# Tuning a helical minibinder against a PAS sensor domain

The starting design was a 64-residue, three-helix minibinder set against a PAS sensor domain-containing protein from Actinomycetes.

Target sequence: MNRTIAEAALDSAEDAIITVDTTGHITSWNPAAQTVFGHSADEAIGQTLALIIPAEHRARHMAGFHHAMDSGNLTHEGRPARVIGTKADGAHIDLEMTLGVIDGENDAPSGVVAVLRRGATEPISFVP

Starting binder: STRRQVRRLLDEMLREPRLTPGQKEQFARLVRAWERAARRNPDEERAREGYRVLRGVARSWVGL

Predicted complex (target, then binder):
């Protein structure tokens, strides 16, 4: 199986690192993401971000993501946010997340990178 | 070249006062892994794709 250069680079990270395309589909899923969420890369790649977002937060999150891709403006880029994720076993997990836009051709975005680590013990609502 | 872009990005991140030492170390590991992969399987398009992802990680930490 041929791994991309991006995938090989991200394998070395201690933090969970996930990339998604402009339609919200997961394009990279490093080993730390498997440790955090319980999904293998084979399971996660090609799925939407809904895979790891609690059902009660999905509509708001997906709307915010699509707005960011349409506008090219990721409001909280570079700012840590506390979020609640859903693991493969259905359990909720508190995470600290930072987001960065991945530039594509002609400075249009091609996706987003999310860097995640385990956060505080008390859940905190995600702010877009 | 893409390798030159990646090295400049690393230099910028290592000098960035907003990054923790752990973030700098982690970013350096990403760059080294990128370099190894690019050398093993040369592919300019994939090297550029990898650079853009590394830049995305940098932006996630400092908002470049």
């Amino acid at each position: 199986m041929n791994r991309t250069i991006a995938e090989a680079a991200l394998d070395s990270a201690e933090d969970a690192i996930i990339t998604v395309d402009t339609t919200g589909h997961i394009t990279s899923w490093n080993p730390a993401a498997q440790t955090v969420f319980g999904h293998s890369a084979d399971e996660a790649i090609g799925q939407t971000l809904a895979l790891i977002i609690p059902a009660e937060h999905r509509a708001r999150h997906m709307a915010g993501f699509h707005h960011a891709m349409d506008s090219g403006n990721l409001t909280h880029e570079g700012r840590p946010a506390r979020v609640i994720g859903t693991k493969a076993d259905g359990a909720h997990i508190d995470l600290e997340m930072t987001l960065g836009v991945i530039d594509g051709e002609n400075d249009a975005p091609s996706g987003v990178v999310a860097v995640l680590r385990r956060g505080a013990t008390e859940p905190i609502s995600f702010v877009p | 070249s893409t390798r030159r872009q990646v090295r400049r990005l690393l230099d910028e991140m290592l000098r960035e006062p907003r990054l923790t030492p752990g973030q700098k170390e982690q970013f350096a590991r990403l760059v080294r892994a990128w370099e190894r992969a690019a050398r093993r399987n040369p592919d300019e398009e994939r090297a550029r794709e990898g650079y853009r992802v590394l830049r995305g990680v940098a932006r996630s930490w400092v908002g470049l």

Every structure and every effect on binding described here was computed, not measured.

The binder's second helix lay along the target's N-terminal helix. Its Trp34 and Ala37 met target Ile5, Leu30 met target Leu10 and Ala13, and Gln26 hydrogen-bonded to target Glu14 and Asp15. The third helix reached across the target's strands, where binder Val57 touched target Ile17 and Val113, and binder Ser60 met target Thr98 and Leu99.

Each mutant below carried substitutions in the binder and was compared with the working design, the best one up to that point.

## 1. p.Arg46Gln

Arg46, in the third helix, leaned against target Ile5. Its replacement was flagged as a possible gain in predicted affinity, and the mutant became the working design.

Gln46 kept that contact, reached target Thr4 and hydrogen-bonded to the backbone of Ile5. Binder Asn41 also joined in at Ile5. Backbone groups at the start of a helix often lack partners, so a neutral amide probably suited this spot.

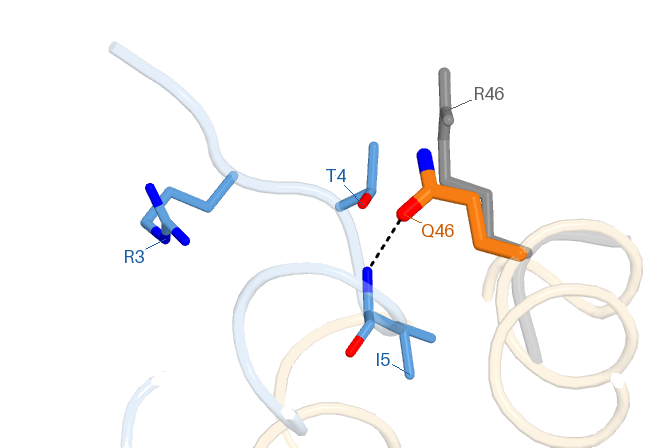
The p.Arg46Gln substitution, with the old side chain gray, the new one orange, and target Arg3, Thr4 and Ile5 blue. Dashes in these pictures mark polar contacts in a single prediction; a bond that most other predictions lack is treated as absent in the text.

## 2. p.Leu30Lys, p.Glu49Leu and p.Arg59Lys

Leu30 touched target Ala13, Glu49 had no consistent partner, and Arg59 formed salt bridges with target Glu77 and Asp103. When evaluated, these substitutions badly hurt predicted binding and were dropped.

The mutant could not be placed reliably on the target. Burying a lysine's charge at position 30 was a plausible cause, though it was not tested alone.

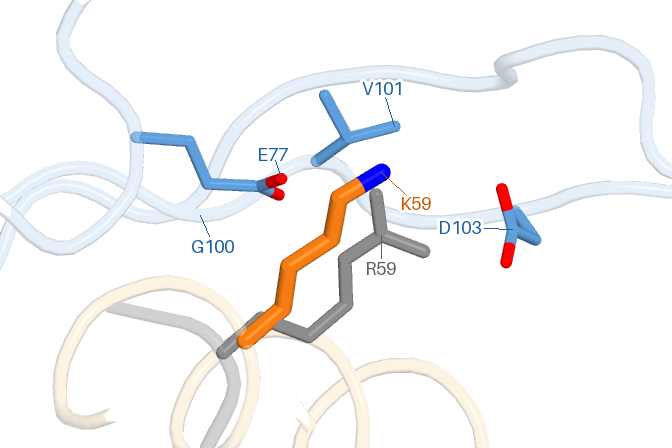
The p.Arg59Lys substitution, laid onto the earlier design's pose, near target Glu77, Gly100, Val101 and Asp103.

## 3. p.Arg40Thr and p.Ala47Trp

Arg40 made no lasting contact, while Ala47 grazed target Ile5. Once both substitutions were in, predicted affinity was about the same, and the working design stood.

Trp47 rested against target Ile5, but the added surface brought no evident benefit.

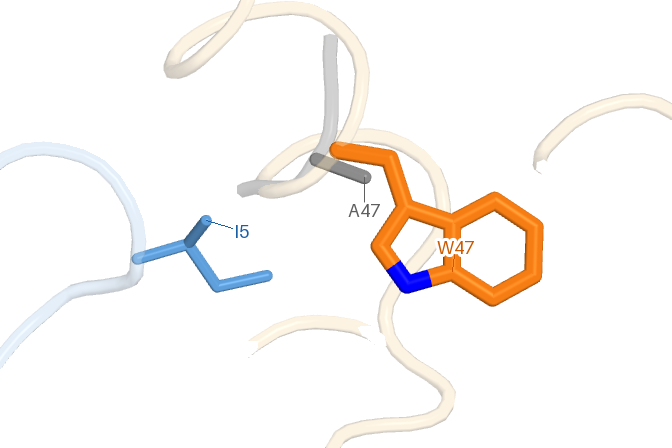
The p.Ala47Trp substitution beside target Ile5.

## 4. p.Trp34Phe, p.Gly56Met and p.Val62Gln

Trp34 covered target Ile5 and Ala9, Gly56 skimmed target Gly100, Val101 and Val113, and Val62 brushed target Gly78. When it came to this mutant, modelled binding got far worse, and it was discarded.

No trustworthy arrangement of the complex emerged. Glycine may have let the helix approach the target's strands too closely for methionine to fit, but the other substitutions could have contributed.

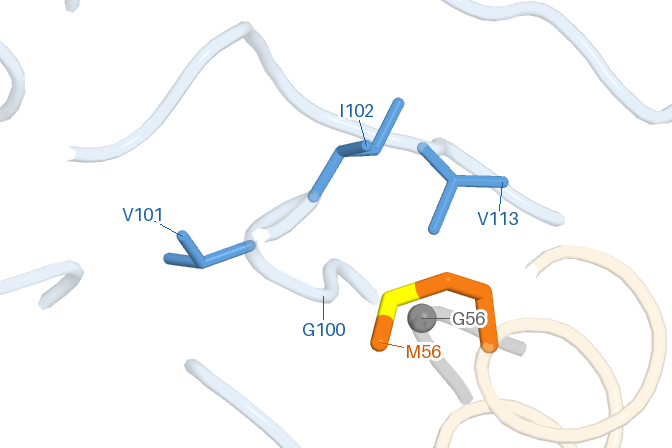
The p.Gly56Met substitution facing target Gly100, Val101, Ile102 and Val113.

## 5. p.Ala33Lys, p.Asp43Asn and p.Ala47Leu

Ala33 sat against target Ala9, while Asp43 and Ala47 lay at the fringe of target Ile5. Predicted affinity was compromised, so the substitutions were not kept.

Lys33 still touched target Ala9 and Leu47 reached Ile5, but binder Arg29 stopped resting against target Glu14. A long, charged residue at 33 perhaps fitted poorly between the helices.

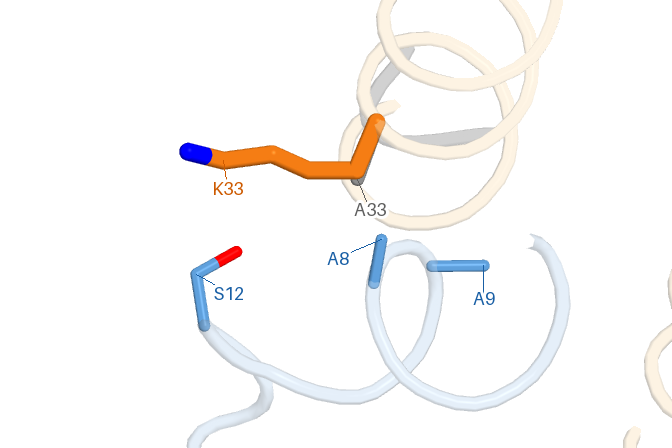
The p.Ala33Lys substitution opposite target Ala8, Ala9 and Ser12.

## 6. p.Leu30Met and p.Val53Leu

In the working design, Leu30 contacted target Ala13 and Val53 contacted target Leu10. The pair registered as a predicted affinity gain and was carried forward.

Met30 spread across target Ala9, Leu10, Ala13 and Ile17, and Leu53 added target Ala6. Binder Trp61 met target Thr98, while binder Ala33 and Trp34 eased off Ala9. The longer nonpolar side chains likely filled this hydrophobic patch better, although their contributions could not be separated.

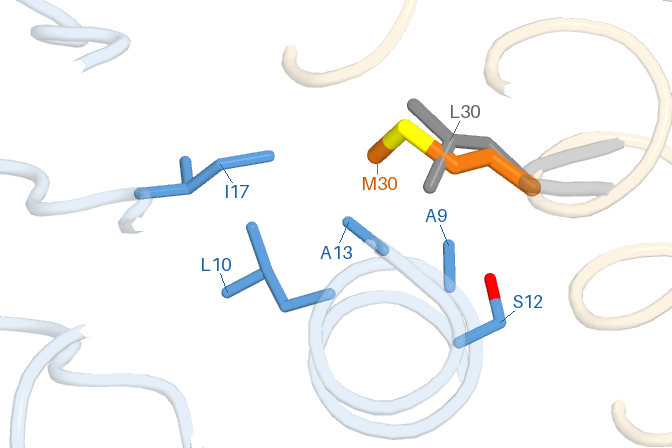
The p.Leu30Met substitution among target Ala9, Leu10, Ser12, Ala13 and Ile17.

## 7. p.Ala33Gly and p.Ala47Met

Ala33 now only skimmed target Ala8, Ala9 and Ser12, as Ala47 did target Ile5. The substitutions neither helped nor hurt computed binding appreciably and were set aside.

Gly33 stayed in light contact. Met47 engaged target Ile5 as binder Asn41 let go of it, possibly an even trade.

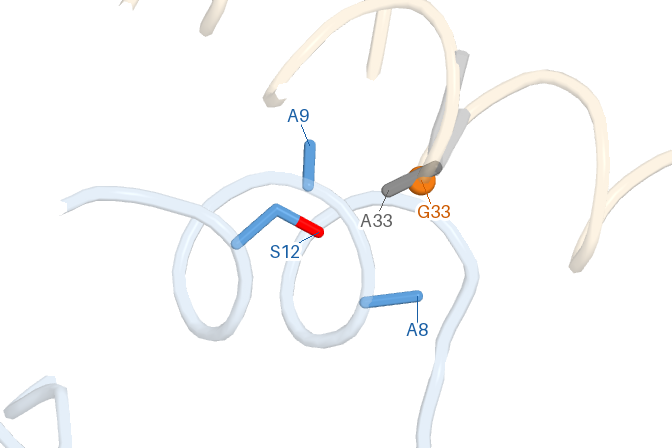
The p.Ala33Gly substitution near target Ala8, Ala9 and Ser12.

## 8. p.Ala37Val and p.Val57Ala

Ala37 nestled against target Ile5, and Val57 against target Val113. With both replaced, expected affinity was far lower, and the mutant was rejected.

Val37 added target Ala8, but Ala57 hardly reached Val113, and binder Trp61 lost target Thr98. Extra bulk at 37 may have shifted the helix, or trimming 57 may have left a gap over the strands.

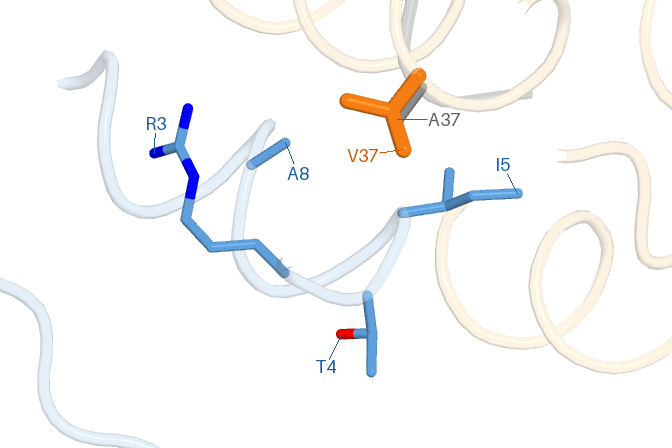
The p.Ala37Val substitution beside target Arg3, Thr4, Ile5 and Ala8.

## 9. p.Gln5Arg and p.Ala47Met

Gln5, in the first helix, had no regular target partner, and Ala47 just reached target Ile5. The prediction flagged little change in affinity, leaving the working design in place.

Arg5 found no partner either, and Met47 again took over from binder Asn41 at target Ile5.

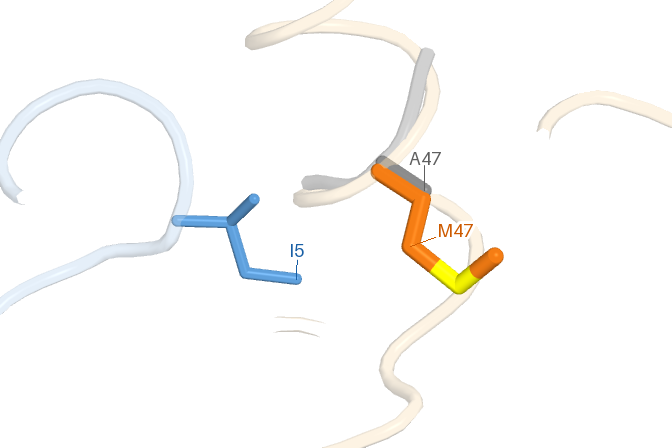
The p.Ala47Met substitution next to target Ile5.

## 10. p.Arg15Ala

Arg15 lay in the first helix, outside the interface. On evaluation, shortening it neither helped nor hurt predicted binding much, and the mutant was not adopted.

Contacts were unchanged, suggesting that this charge mattered little to the target.

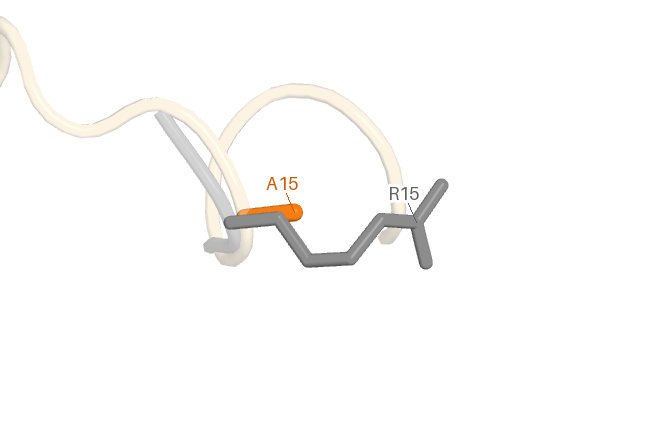
The p.Arg15Ala substitution, with no target residue close enough to draw.

## 11. p.Ala33Thr, p.Arg52Ile and p.Arg55Leu

Ala33 lightly touched target Ala8, Ala9 and Ser12. Both arginines brushed target Asp103, with Arg52 also near Ile102 and Gly104. Once these substitutions were made, predicted affinity fell sharply, and they were abandoned.

Thr33 pressed closer to the same neighbours, Ile52 stayed marginal, Leu55 lost touch, and binder Trp61 left target Thr98. Crowding at 33 or the loss of positive charge near acidic Asp103 could have been responsible.

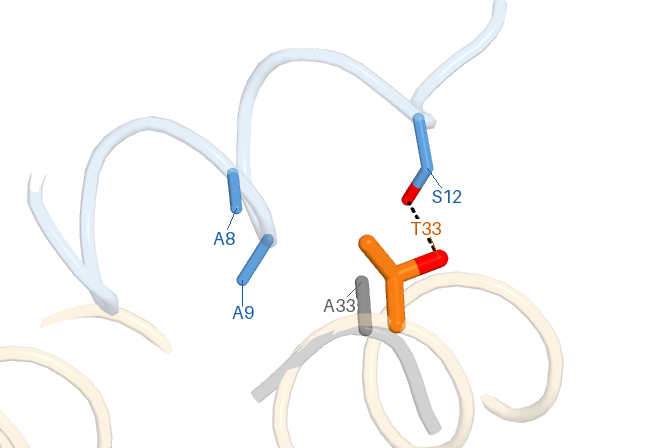
The p.Ala33Thr substitution against target Ala8, Ala9 and Ser12.

## 12. p.Arg3Pro

The binder's Arg3 had no stable contact with the target. When it came to proline here, modelled binding stayed about where it was, as did the working design.

Pro3 also remained outside the interface. Proline is often tolerated in a helix's first turn, which may explain the indifference.

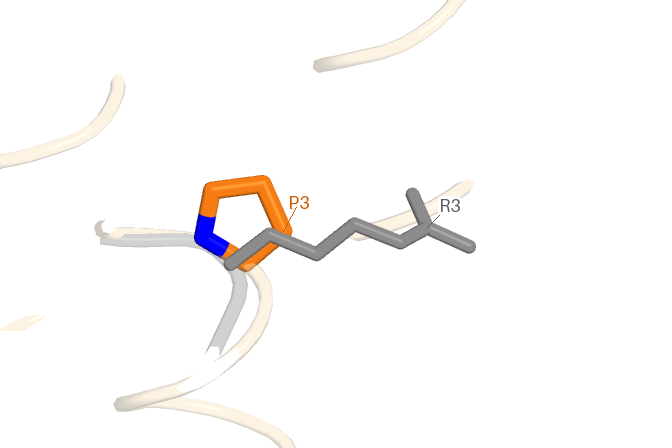
The p.Arg3Pro substitution, with no target residue within drawing range.

## 13. p.Ala47Met

Ala47, at the edge of target Ile5, was now replaced by itself. Predicted affinity was essentially unaltered, and the working design was retained.

Met47 gained the Ile5 contact and binder Asn41 lost it, tying that exchange to this substitution.

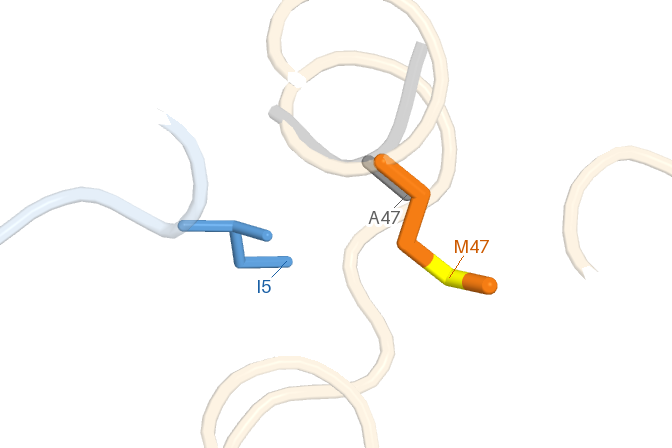
The p.Ala47Met substitution alongside target Ile5.

## 14. p.Glu45Arg

Glu45, early in the third helix, held no lasting target contact. The charge reversal came up as roughly neutral for predicted affinity and was not kept.

Arg45 gained no partner, so the position probably lay too far out to matter.

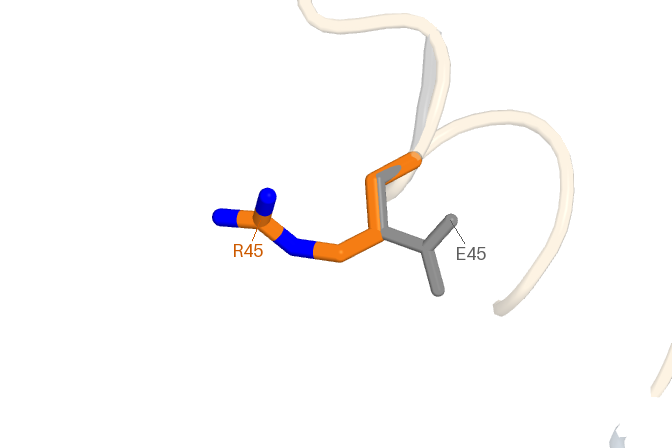
The p.Glu45Arg substitution, with no target residue near enough to show.

## 15. p.Ala33Gly and p.Glu35Arg

Ala33 grazed target Ala8, Ala9 and Ser12, while Glu35 was uninvolved in the interface. The pair did little to help or hurt computed binding and was left behind.

Gly33 kept its glancing contacts and Arg35 made none that persisted. Position 33 again seemed to tolerate shrinking.

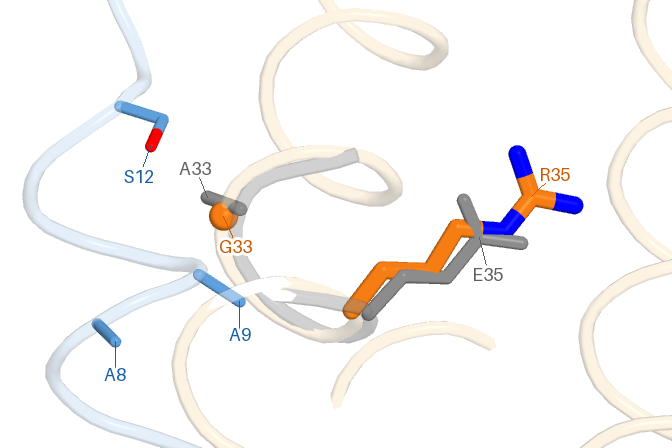
The p.Ala33Gly and p.Glu35Arg substitutions, with target Ala8, Ala9 and Ser12.

## 16. p.Leu53Ile and p.Arg59Ile

Leu53 touched target Ala6 and Leu10. Arg59 formed salt bridges with target Glu77 and Asp103, touched Val101 and shared a backbone hydrogen bond with Gly78. With both isoleucines in, expected affinity was roughly unchanged, and the working design stayed.

Ile53 met target Leu10 and Thr19, while Ile59 lay against target Glu77 and Gly100. Either the salt bridges contributed little, as exposed ones often do, or the new packing compensated.

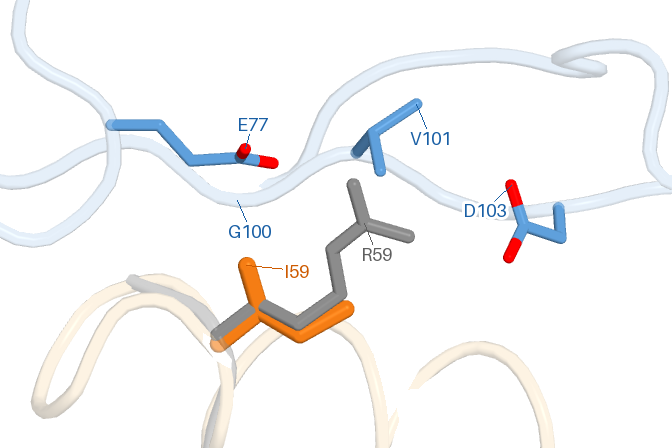
The p.Arg59Ile substitution near target Glu77, Gly100, Val101 and Asp103.

## 17. p.Arg15Ala, p.Ala47Met and p.Gly63Arg

Arg15 was off the interface, Ala47 brushed target Ile5, and Gly63, in the binder's tail, skimmed target Glu77 and Gly78. Predicted affinity was improved, and this mutant became the working design.

Met47 replaced binder Asn41 at target Ile5, while Ala15 and Arg63 held no consistent contacts. The first two substitutions had each been neutral alone, pointing to Arg63 or to the combination. The contacts did not explain the gain.

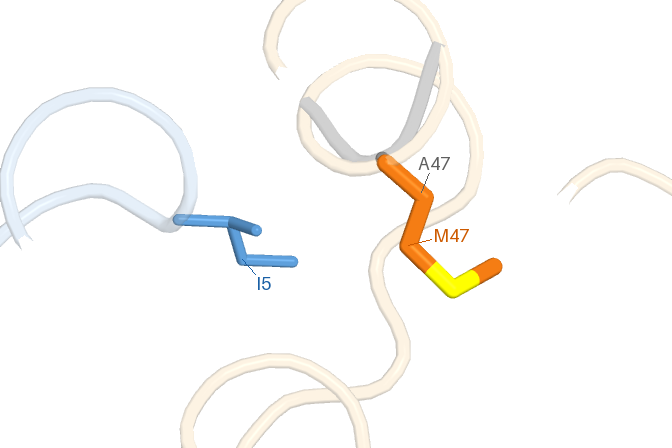
The p.Ala47Met substitution and neighbouring target Ile5.

## What this target wants

The best design came from mutant 17 and was predicted to bind far better than the start, with a confidently modelled interface. It carried p.Arg15Ala, p.Leu30Met, p.Arg46Gln, p.Ala47Met, p.Val53Leu and p.Gly63Arg.

Final binder: STRRQVRRLLDEMLAEPRLTPGQKEQFARMVRAWERAARRNPDEEQMREGYRLLRGVARSWVRL

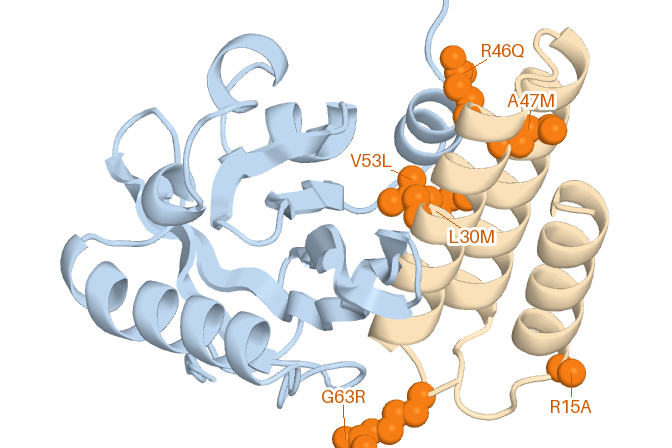
The final complex, with the target pale blue, the binder pale orange, and side chains that differ from the start as orange spheres.

The predictions favored nonpolar cover for the target's N-terminal helix: binder Met30 and Leu53 over the stretch from target Ala6 to Ile17, and binder Trp34 and Ala37 around target Ile5. Amides secured the ends, with binder Gln46 hydrogen-bonding to the target's Ile5 backbone and binder Gln26 to target Glu14 and Asp15. On the strands, binder Val57 covered target Val113, while small, polar Ser60 and aromatic Trp61 engaged target Thr98. Binder position 47 accepted bulky residues, and the salt bridges from 59 appeared replaceable.

The predictions disfavored mutants that put charge at binder position 30, enlarged the small residues at 33, 37 or 56, trimmed Val57, or removed Arg52 and Arg55 near target Asp103. Each of those changes came with others, so they remained suspects rather than isolated causes.